# Antibody changes against P53 and DNA damage-regulated protein 1

The antibody Fv examined here covers a mostly helical surface of P53 and DNA damage-regulated protein 1 from Trypanosomatidae. Aromatic side chains lie among charged and polar ones on this surface, beside a short stretch of strand and loop. All structures and outcomes below are computed, so the rankings reflect predictions rather than measured affinities.

Target sequence: MEKDLDAERANIEIAAEEVAEAKQYLIDLDRRKNQYREARRKILSTQPEEDLWILSGGSTFVSCELSHSDTLKYFEWRLQQCDNEIEEAREDLKLKVAALAELEGADSALARLYEGFKLKEMP

Starting design: VH: QVQLQESGPGLVKPSETLSLTCTVSGFSISSYDWHWVRQAPGKGLEWLGVIATNGDTFYNTPFTSRLTISVDTSKNQFSLKLSSVTAADTAVYYCARSWTIPLDHWGQGTLVTVSS VL: EIVLTQSPDFQSVTPKEKVTITCRASQSSDTSPHWYQQKPDQSPKLLIKHAKFPASGIPSRFSGSGSGTDFTLTINSLEAEDAATYYCQQEYLFKFTFGQGTKLEIK

The predicted pose of the binder on its target:
């Protein structure tokens, strides 16, 4: 009984860490998507012969080596990739949350049995 | 289950065209970006180019004049043609997939030797 | 164009020790590098995506960190099967660039 509770708690901790990592991944993806959306919007408002700057590291812009049209293709490509990866990451997160919830349900049932057993042992 | 398999001649003469095909199984080829990467014996990985889902191609700078990547959706294959080869083009050639994450699936690689 | 420089080129280490491999980009990019493992006579295998996120099925002893131009792959408590060459790779403006590789041997 107590040995089973210790094993369940270890599994819950691993599953919780996986959920936290998956959440952080989605946060990073969403931030990156917003950066690409802003970059694309900037490119669309820029004349073809003007110097282009690309957001780098989240807060710094650098001169772009590509033509105006190729730079637009690049950020459209990156946006498409971000949308697809966000969808995959959301499904992955759902699976990990469900797995954690299942383990937590089992641990709660075992904990309730343990508490009941402890009360009966008290003369 | 996703599998990528390179095929083509293992020996090519100098000045000729190296031609390889990657056969994809387990999913539709039209949904992903497809890459060729090579590795000369004892050397590191060298990216050659990509064909994106919309059919656009992007090549590594040294290869822009010699490299063609194309897709045949009816055969679920994509291919590489590298013209005017020299001994420096001797390498193991890998096909690889990317979607939203980098090169997450790779073929087993095929050695192509350029020799007279 | 981004050049990726890995350090060290070669390292021989004792099992169960911690190893750190670095990857330095010549300039910042809108993306973060990825890490690949290539065992002898095998295809490369994705280990870490976007600098710090393990790929599916990768053992917890592998981790990644870094930002800007300086990135690190860490392998805790090495196993014999970790003997391989490790590559960082980054994309910038449709170009994919690999580092020169770090060969890791286990004593």
């Amino acid at each position: 009984m107590e040995k089973d509770l210790d094993a369940e708690r270890a599994n819950i901790e691993i599953a919780a860490e996986e959920v936290a990592e998956a959440k952080q991944y989605l946060i990073d993806l969403d931030r990156r998507k917003n950066q690409y959306r802003e970059a694309r919007r900037k490119i669309l408002s820029t004349q073809p012969e003007e110097d282009l700057w690309i957001l780098s590291g989240g807060s710094t812009f650098v001169s772009c080596e590509l033509s105006h049209s190729d730079t637009l293709k690049y950020f459209e490509w990156r946006l498409q990739q971000c949308d697809n990866e966000i969808e995959e990451a959301r499904e992955d997160l759902k699976l990990k949350v469900a797995a954690l919830a299942e383990l937590e349900g089992a641990d709660s049932a075992l904990a309730r049995l343990y508490e009941g057993f402890k009360l009966k042992e008290m003369p | 289950q996703v599998q990528l398999q390179e095929s083509g001649p293992g020996l090519v003469k100098p000045s000729e065209t190296l031609s390889l095909t990657c056969t994809v199984s387990g999913f539709s080829i039209s949904s992903y970006d497809w890459h060729w990467v090579r590795q000369a014996p004892g050397k590191g990985l060298e990216w050659l180019g990509v064909i994106a889902t919309n059919g656009d191609t992007f090549y590594n700078t040294p290869f822009t004049s010699r490299l063609t990547i194309s897709v045949d959706t009816s055969k679920n294959q994509f291919s590489l043609k590298l013209s005017s080869v020299t001994a420096a083009d001797t390498a193991v050639y890998y096909c690889a997939r990317s979607w939203t994450i980098p090169l997450d699936h790779w073929g087993q690689g095929t050695l192509v030797t350029v020799s007279s | 164009e981004i050049v990726l420089t890995q350090s060290p080129d070669f390292q021989s280490v004792t099992p169960k020790e911690k190893v750190t491999i670095t990857c330095r980009a010549s300039q910042s990019s809108d993306t973060s590098p990825h890490w690949y493992q290539q065992k002898p006579d095998q295809s490369p295998k994705l280990l870490i995506k976007h600098a710090k996120f393990p790929a599916s099925g990768i053992p917890s002893r592998f981790s990644g960190s870094g930002s800007g131009t300086d990135f690190t792959l860490t392998i805790n408590s090495l196993e014999a099967e970790d003997a391989a060459t490790y590559y960082c790779q980054q994309e910038y403006l449709f170009k994919f660039t690999f580092g020169q590789g770090t060969k890791l041997e286990i004593k």

Residues are numbered sequentially along each chain, not by an antibody convention. Each design alters the working design, meaning the best so far, and is compared with it.

## Design 1: heavy-chain D33L

What happens when leucine replaces heavy-chain Asp33 in CDR-H1?

Prediction: The design ranks about the same, and aspartate stays. Asp33 hydrogen-bonds to target Trp77 and Gln81 and rests against the tryptophan. Leucine loses the bonds but still meets Trp77, so its nonpolar contact may make up for the lost polar ones.

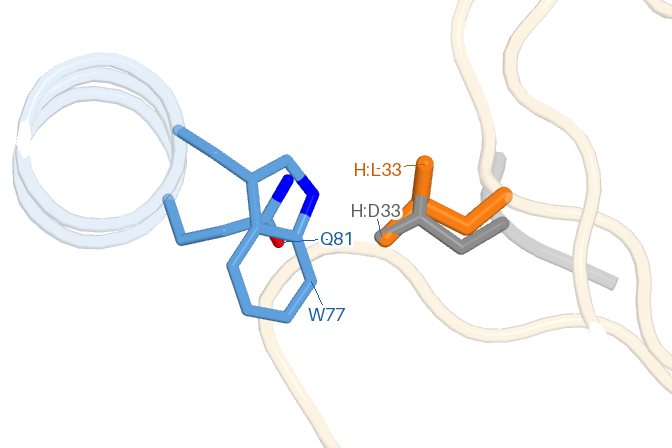
Heavy-chain D33L is shown with the old side chain in gray, the new one in orange, and target Trp77 and Gln81 in blue. Throughout, dashed lines are the polar contacts of just the one model drawn; the text counts only contacts that most of the models share.

## Design 2: light-chain F94Y

How does the design fare with tyrosine in place of light-chain Phe94 in CDR-L3?

Prediction: The change is expected to hurt and is dropped. Phe94 lies against the target helix carrying Lys73, Tyr74 and Trp77. With tyrosine, the antibody cannot be placed reliably, so the new contacts are unknown. The added hydroxyl may lack room.

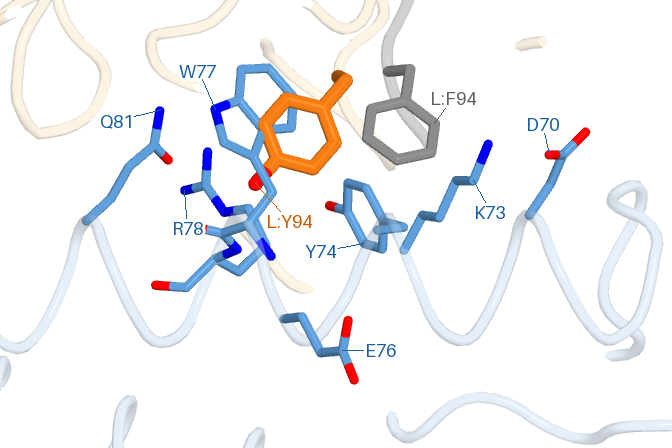
Light-chain F94Y is laid onto the earlier design's pose, near target Lys73, Tyr74 and Trp77.

## Design 3: light-chain K49H

What does histidine do in place of light-chain Lys49, a framework residue?

Prediction: It gives a poorer predicted binder, so lysine remains. Lys49 leans on target Tyr25, whereas the histidine variant has no dependable modelled position. Histidine is shorter and mostly uncharged, which suggests that lysine's reach or charge matters.

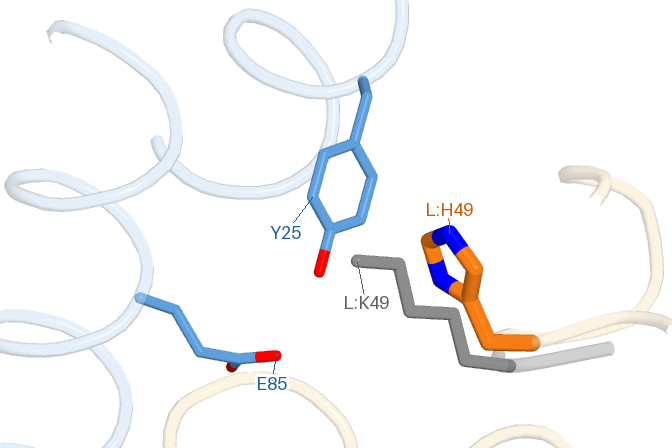
Light-chain K49H appears beside target Tyr25 and Glu85.

## Design 4: light-chain K49Y

How does tyrosine compare with the same light-chain lysine?

Prediction: Predicted affinity falls sharply, and the working design is unchanged. Tyrosine could in principle stack on target Tyr25, which lysine contacts, but the complex is too uncertain to show this. Both replacements swap a flexible, positive side chain for a ring, and tyrosine's greater bulk may add to the cost.

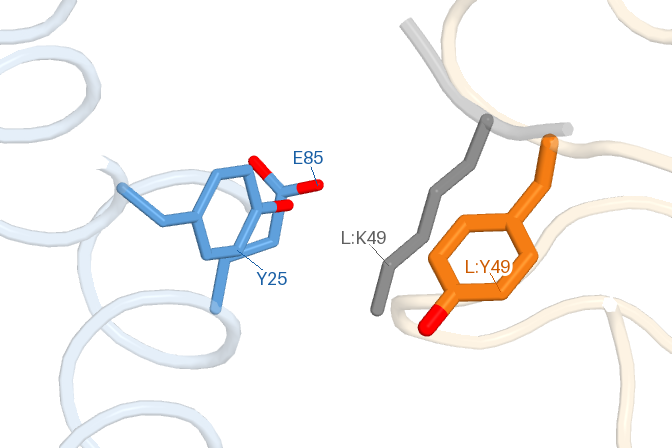
Light-chain K49Y is drawn with target Tyr25 and Glu85.

## Design 5: light-chain Q27H

What follows from changing light-chain Gln27 in CDR-L1 to histidine?

Prediction: This design ranks higher and becomes the working design. Glutamine only grazes target Glu65, and histidine only grazes target Ser56, so the local contacts do not explain the result.

The antibody also shifts on the target. Heavy-chain Asp56 now meets target Lys73, and heavy-chain Phe58 settles against target Lys73 and Trp77. Meanwhile heavy-chain Thr100 leaves target Gln81, and light-chain Asp30 loses its hydrogen bond and packing with target Tyr74. The gain may come from bringing CDR-H2 onto the helix.

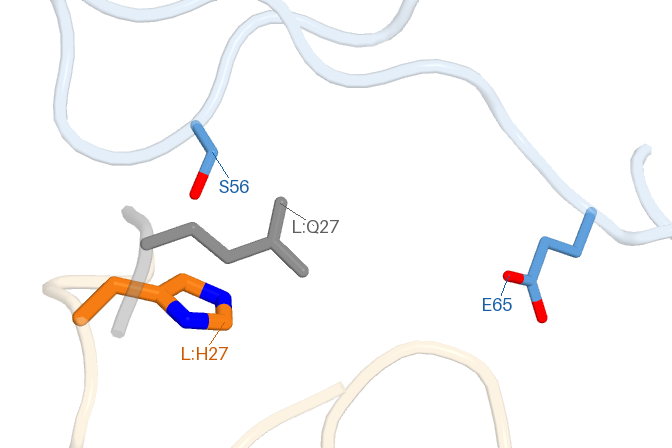
Light-chain Q27H is shown with target Ser56 and Glu65.

## Design 6: heavy-chain P102Y

What if heavy-chain Pro102 in CDR-H3 becomes tyrosine?

Prediction: Predicted affinity rises, and the change is carried forward. Proline has no consistent contact with the target. Tyrosine reaches target Glu88, lying against it and forming a hydrogen bond, while heavy-chain Trp99 gives up its contact with that glutamate. Light-chain Leu93 also gains contact with target Glu65. A hydroxyl donor suits a carboxylate, a plausible source of the gain, although removing proline may also relax the loop.

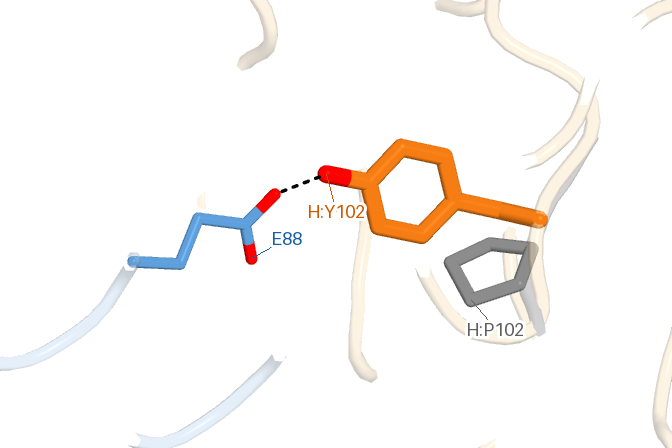
Heavy-chain P102Y appears next to target Glu88.

## Design 7: light-chain T31S

How does serine compare with light-chain Thr31 in CDR-L1?

Prediction: The change is computed to be roughly neutral and is not kept. Threonine brushes target Arg32 and Arg78, while serine brushes only Arg78. The methyl group that distinguishes them seems to contribute little to such faint contacts.

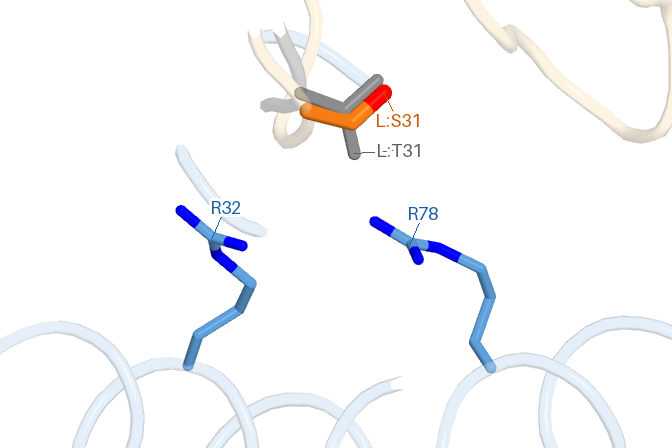
Light-chain T31S is drawn with target Arg32 and Arg78.

## Design 8: heavy-chain W99T

What is the effect of replacing heavy-chain Trp99 in CDR-H3 with threonine?

Prediction: The design ranks lower, so tryptophan stays. Trp99 sits against target Asn84, and each residue hydrogen-bonds to the other's backbone. Threonine only skims target Gln81, Asn84 and Glu88, and heavy-chain Tyr102 loses its packing against target Glu88. The large indole probably both grips the helix and supports the rest of the loop.

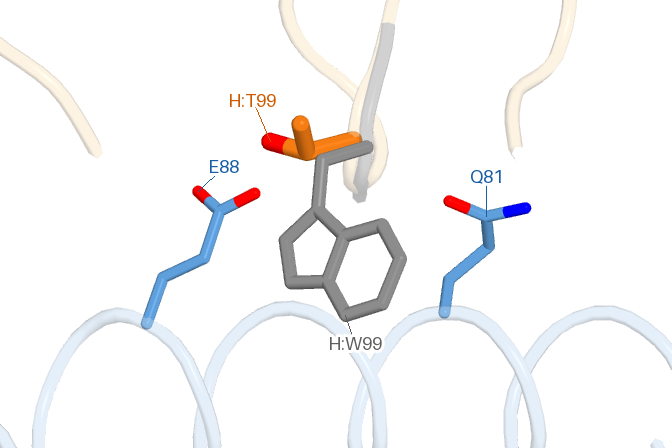
Heavy-chain W99T is shown near target Gln81 and Glu88, with the old binder laid onto the new pose.

## Design 9: light-chain F94A

How does the design fare with alanine in place of light-chain Phe94?

Prediction: It is a better predicted binder and becomes the working design. Before the change, Phe94 contacts target Leu66, Lys73, Tyr74 and Trp77. Alanine retains Tyr74 and Trp77, and the backbone of heavy-chain Thr57 gains a hydrogen bond to target Lys73.

Removing the ring may give that lysine room to meet CDR-H2. Limited space would also fit the lower rank of tyrosine here, though that change is made on an earlier working design.

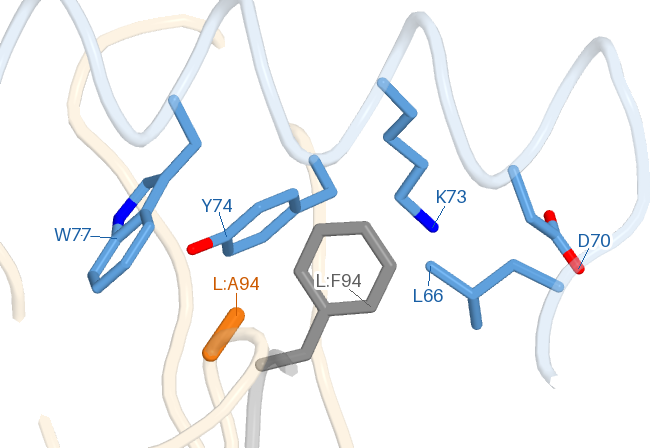
Light-chain F94A appears among target Leu66, Asp70, Lys73, Tyr74 and Trp77.

## Design 10: heavy-chain F58E

What happens when glutamate replaces heavy-chain Phe58 in CDR-H2?

Prediction: The change is computed to be strongly unfavorable and is discarded. Phe58 rests on target Lys73 and Trp77, while the glutamate variant yields no trustworthy arrangement. A nonpolar ring suits an indole and the hydrocarbon stem of lysine, and a carboxylate probably cannot fill that role, even with a positive charge nearby.

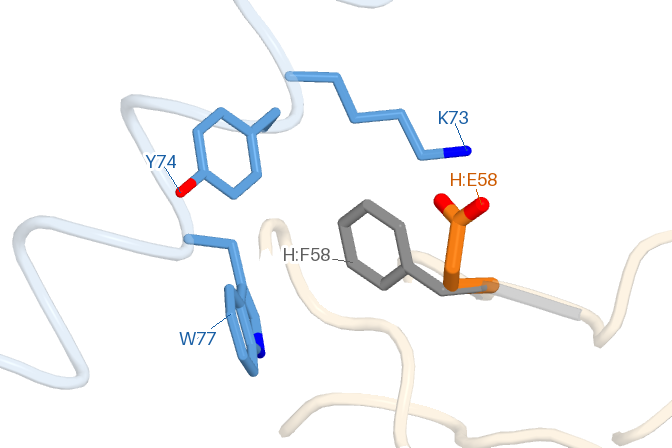
Heavy-chain F58E is laid onto the earlier design's pose, beside target Lys73, Tyr74 and Trp77.

## Design 11: light-chain Y92N

What does asparagine do in place of light-chain Tyr92 in CDR-L3?

Prediction: Predicted affinity holds about level, and tyrosine is retained. Tyr92 makes only glancing contact with target Thr60, Phe61 and Glu65. Asparagine has no lasting contact, while heavy-chain Phe58 picks up target Tyr74. The light-chain ring appears to carry little of the interface.

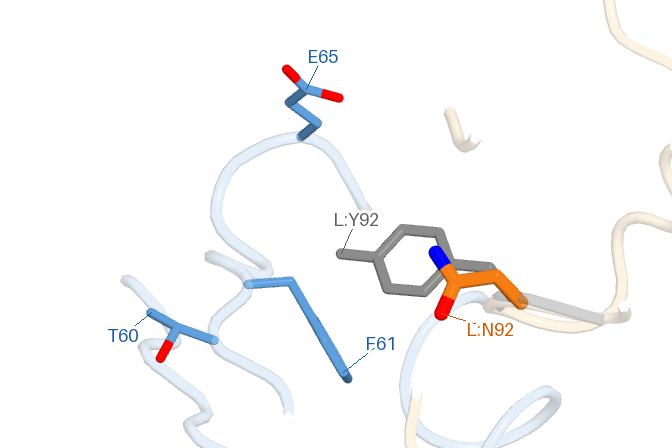
Light-chain Y92N is shown with target Thr60, Phe61 and Glu65.

## Design 12: heavy-chain F58Y

What if heavy-chain Phe58 gains a hydroxyl and becomes tyrosine?

Prediction: The design ranks far lower, and phenylalanine remains. The antibody is modelled in a different orientation, with the ring against target Ile27 instead of Lys73 and Trp77. Glutamate and tyrosine both add polar oxygen, so the original site may favor a wholly nonpolar side chain, though the rearrangement makes the cause hard to isolate.

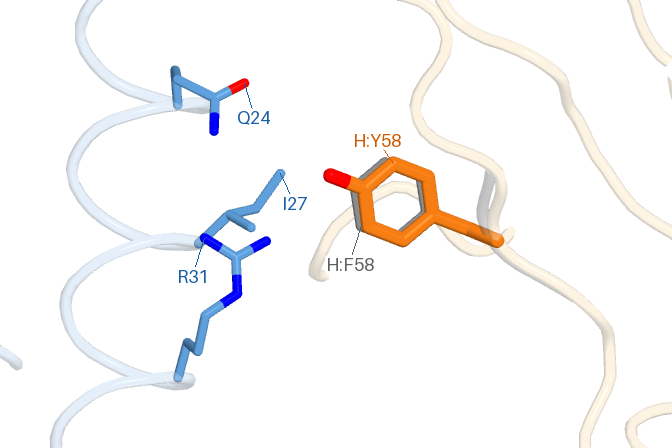
Heavy-chain F58Y is drawn near target Gln24, Ile27 and Arg31, with the old binder laid onto the new pose.

## Design 13: light-chain Y92T

How does threonine compare with light-chain Tyr92?

Prediction: The ranking is essentially unchanged, and the working design stands. Like asparagine, threonine gives up the faint contacts with target Thr60, Phe61 and Glu65 and forms no stable ones. Light-chain Asp30 gains contact with target Arg32 but loses its hydrogen bond to target Ser56. Together, the variants suggest that this position tolerates smaller polar residues.

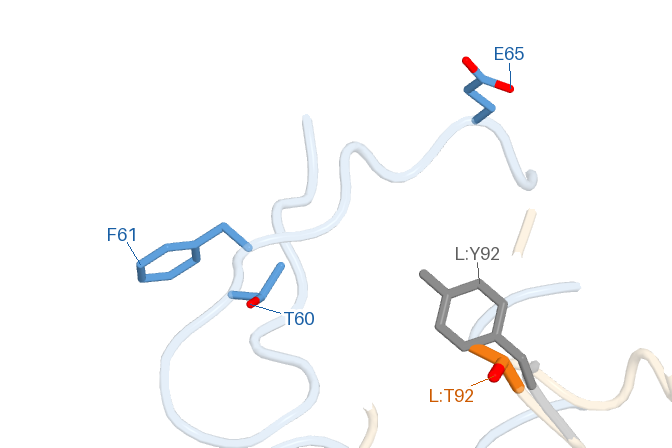
Light-chain Y92T appears with target Thr60, Phe61 and Glu65.

## Design 14: light-chain H50E

What follows from changing light-chain His50 in CDR-L2 to glutamate?

Prediction: Predicted affinity falls, so histidine is kept. His50 lies against target Tyr25 and Glu85 and hydrogen-bonds to target Glu85 and Glu88. Glutamate instead puts a negative charge close to Glu85, and heavy-chain Tyr102 loses its packing with target Glu88. Repulsion and the missing hydrogen bonds are the likely causes.

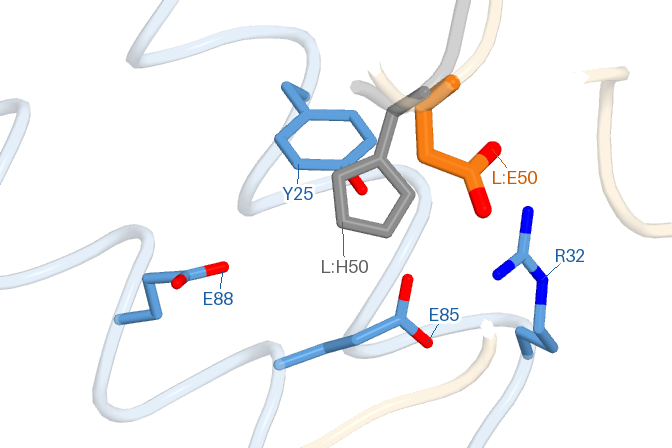
Light-chain H50E is shown among target Tyr25, Arg32, Glu85 and Glu88.

## Which design ranks highest overall?

Design 9 does, combining light-chain Q27H, heavy-chain P102Y and light-chain F94A. It ranks far above the starting design, and its interface is predicted with moderate confidence.

Final design: VH: QVQLQESGPGLVKPSETLSLTCTVSGFSISSYDWHWVRQAPGKGLEWLGVIATNGDTFYNTPFTSRLTISVDTSKNQFSLKLSSVTAADTAVYYCARSWTIYLDHWGQGTLVTVSS VL: EIVLTQSPDFQSVTPKEKVTITCRASHSSDTSPHWYQQKPDQSPKLLIKHAKFPASGIPSRFSGSGSGTDFTLTINSLEAEDAATYYCQQEYLAKFTFGQGTKLEIK

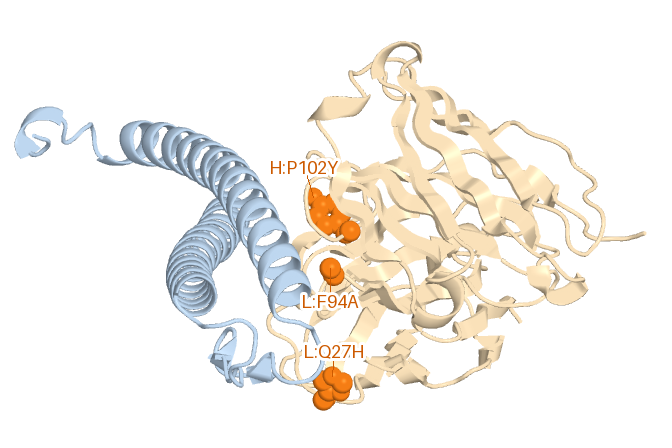
The whole final complex is shown with the target in pale blue, the binder in pale orange, and side chains that differ from the start as orange spheres.

## What does this target want from a binder?

Around target Lys73, Tyr74 and Trp77, the predictions favor nonpolar side chains of suitable size: phenylalanine at heavy-chain position 58 and a small alanine at light-chain position 94. Heavy-chain Ile101 and light-chain Leu93 and Phe96 add to this patch, though they are not varied.

Toward target Asn84, Glu85 and Glu88, the predictions favor hydrogen-bond donors and positive charge. Heavy-chain Trp99 holds the asparagine, while heavy-chain Tyr102 and light-chain His50 bond to the acidic patch. Light-chain Lys49 forms a salt bridge with target Glu88 in the final model.

That model also pairs light-chain Glu91 with target Arg78, and light-chain Asp30 with target Tyr36, Ser56 and Ser59, though no design tests these directly. Light-chain His27 is favored, perhaps for its effect on how the antibody sits. Heavy-chain position 33 and light-chain positions 31 and 92 tolerate the replacements tried.

The predictions disfavor an acid at light-chain position 50, histidine or tyrosine at light-chain position 49, and tyrosine at light-chain position 94. They also argue against shrinking heavy-chain Trp99, and strongly against adding polarity to heavy-chain Phe58.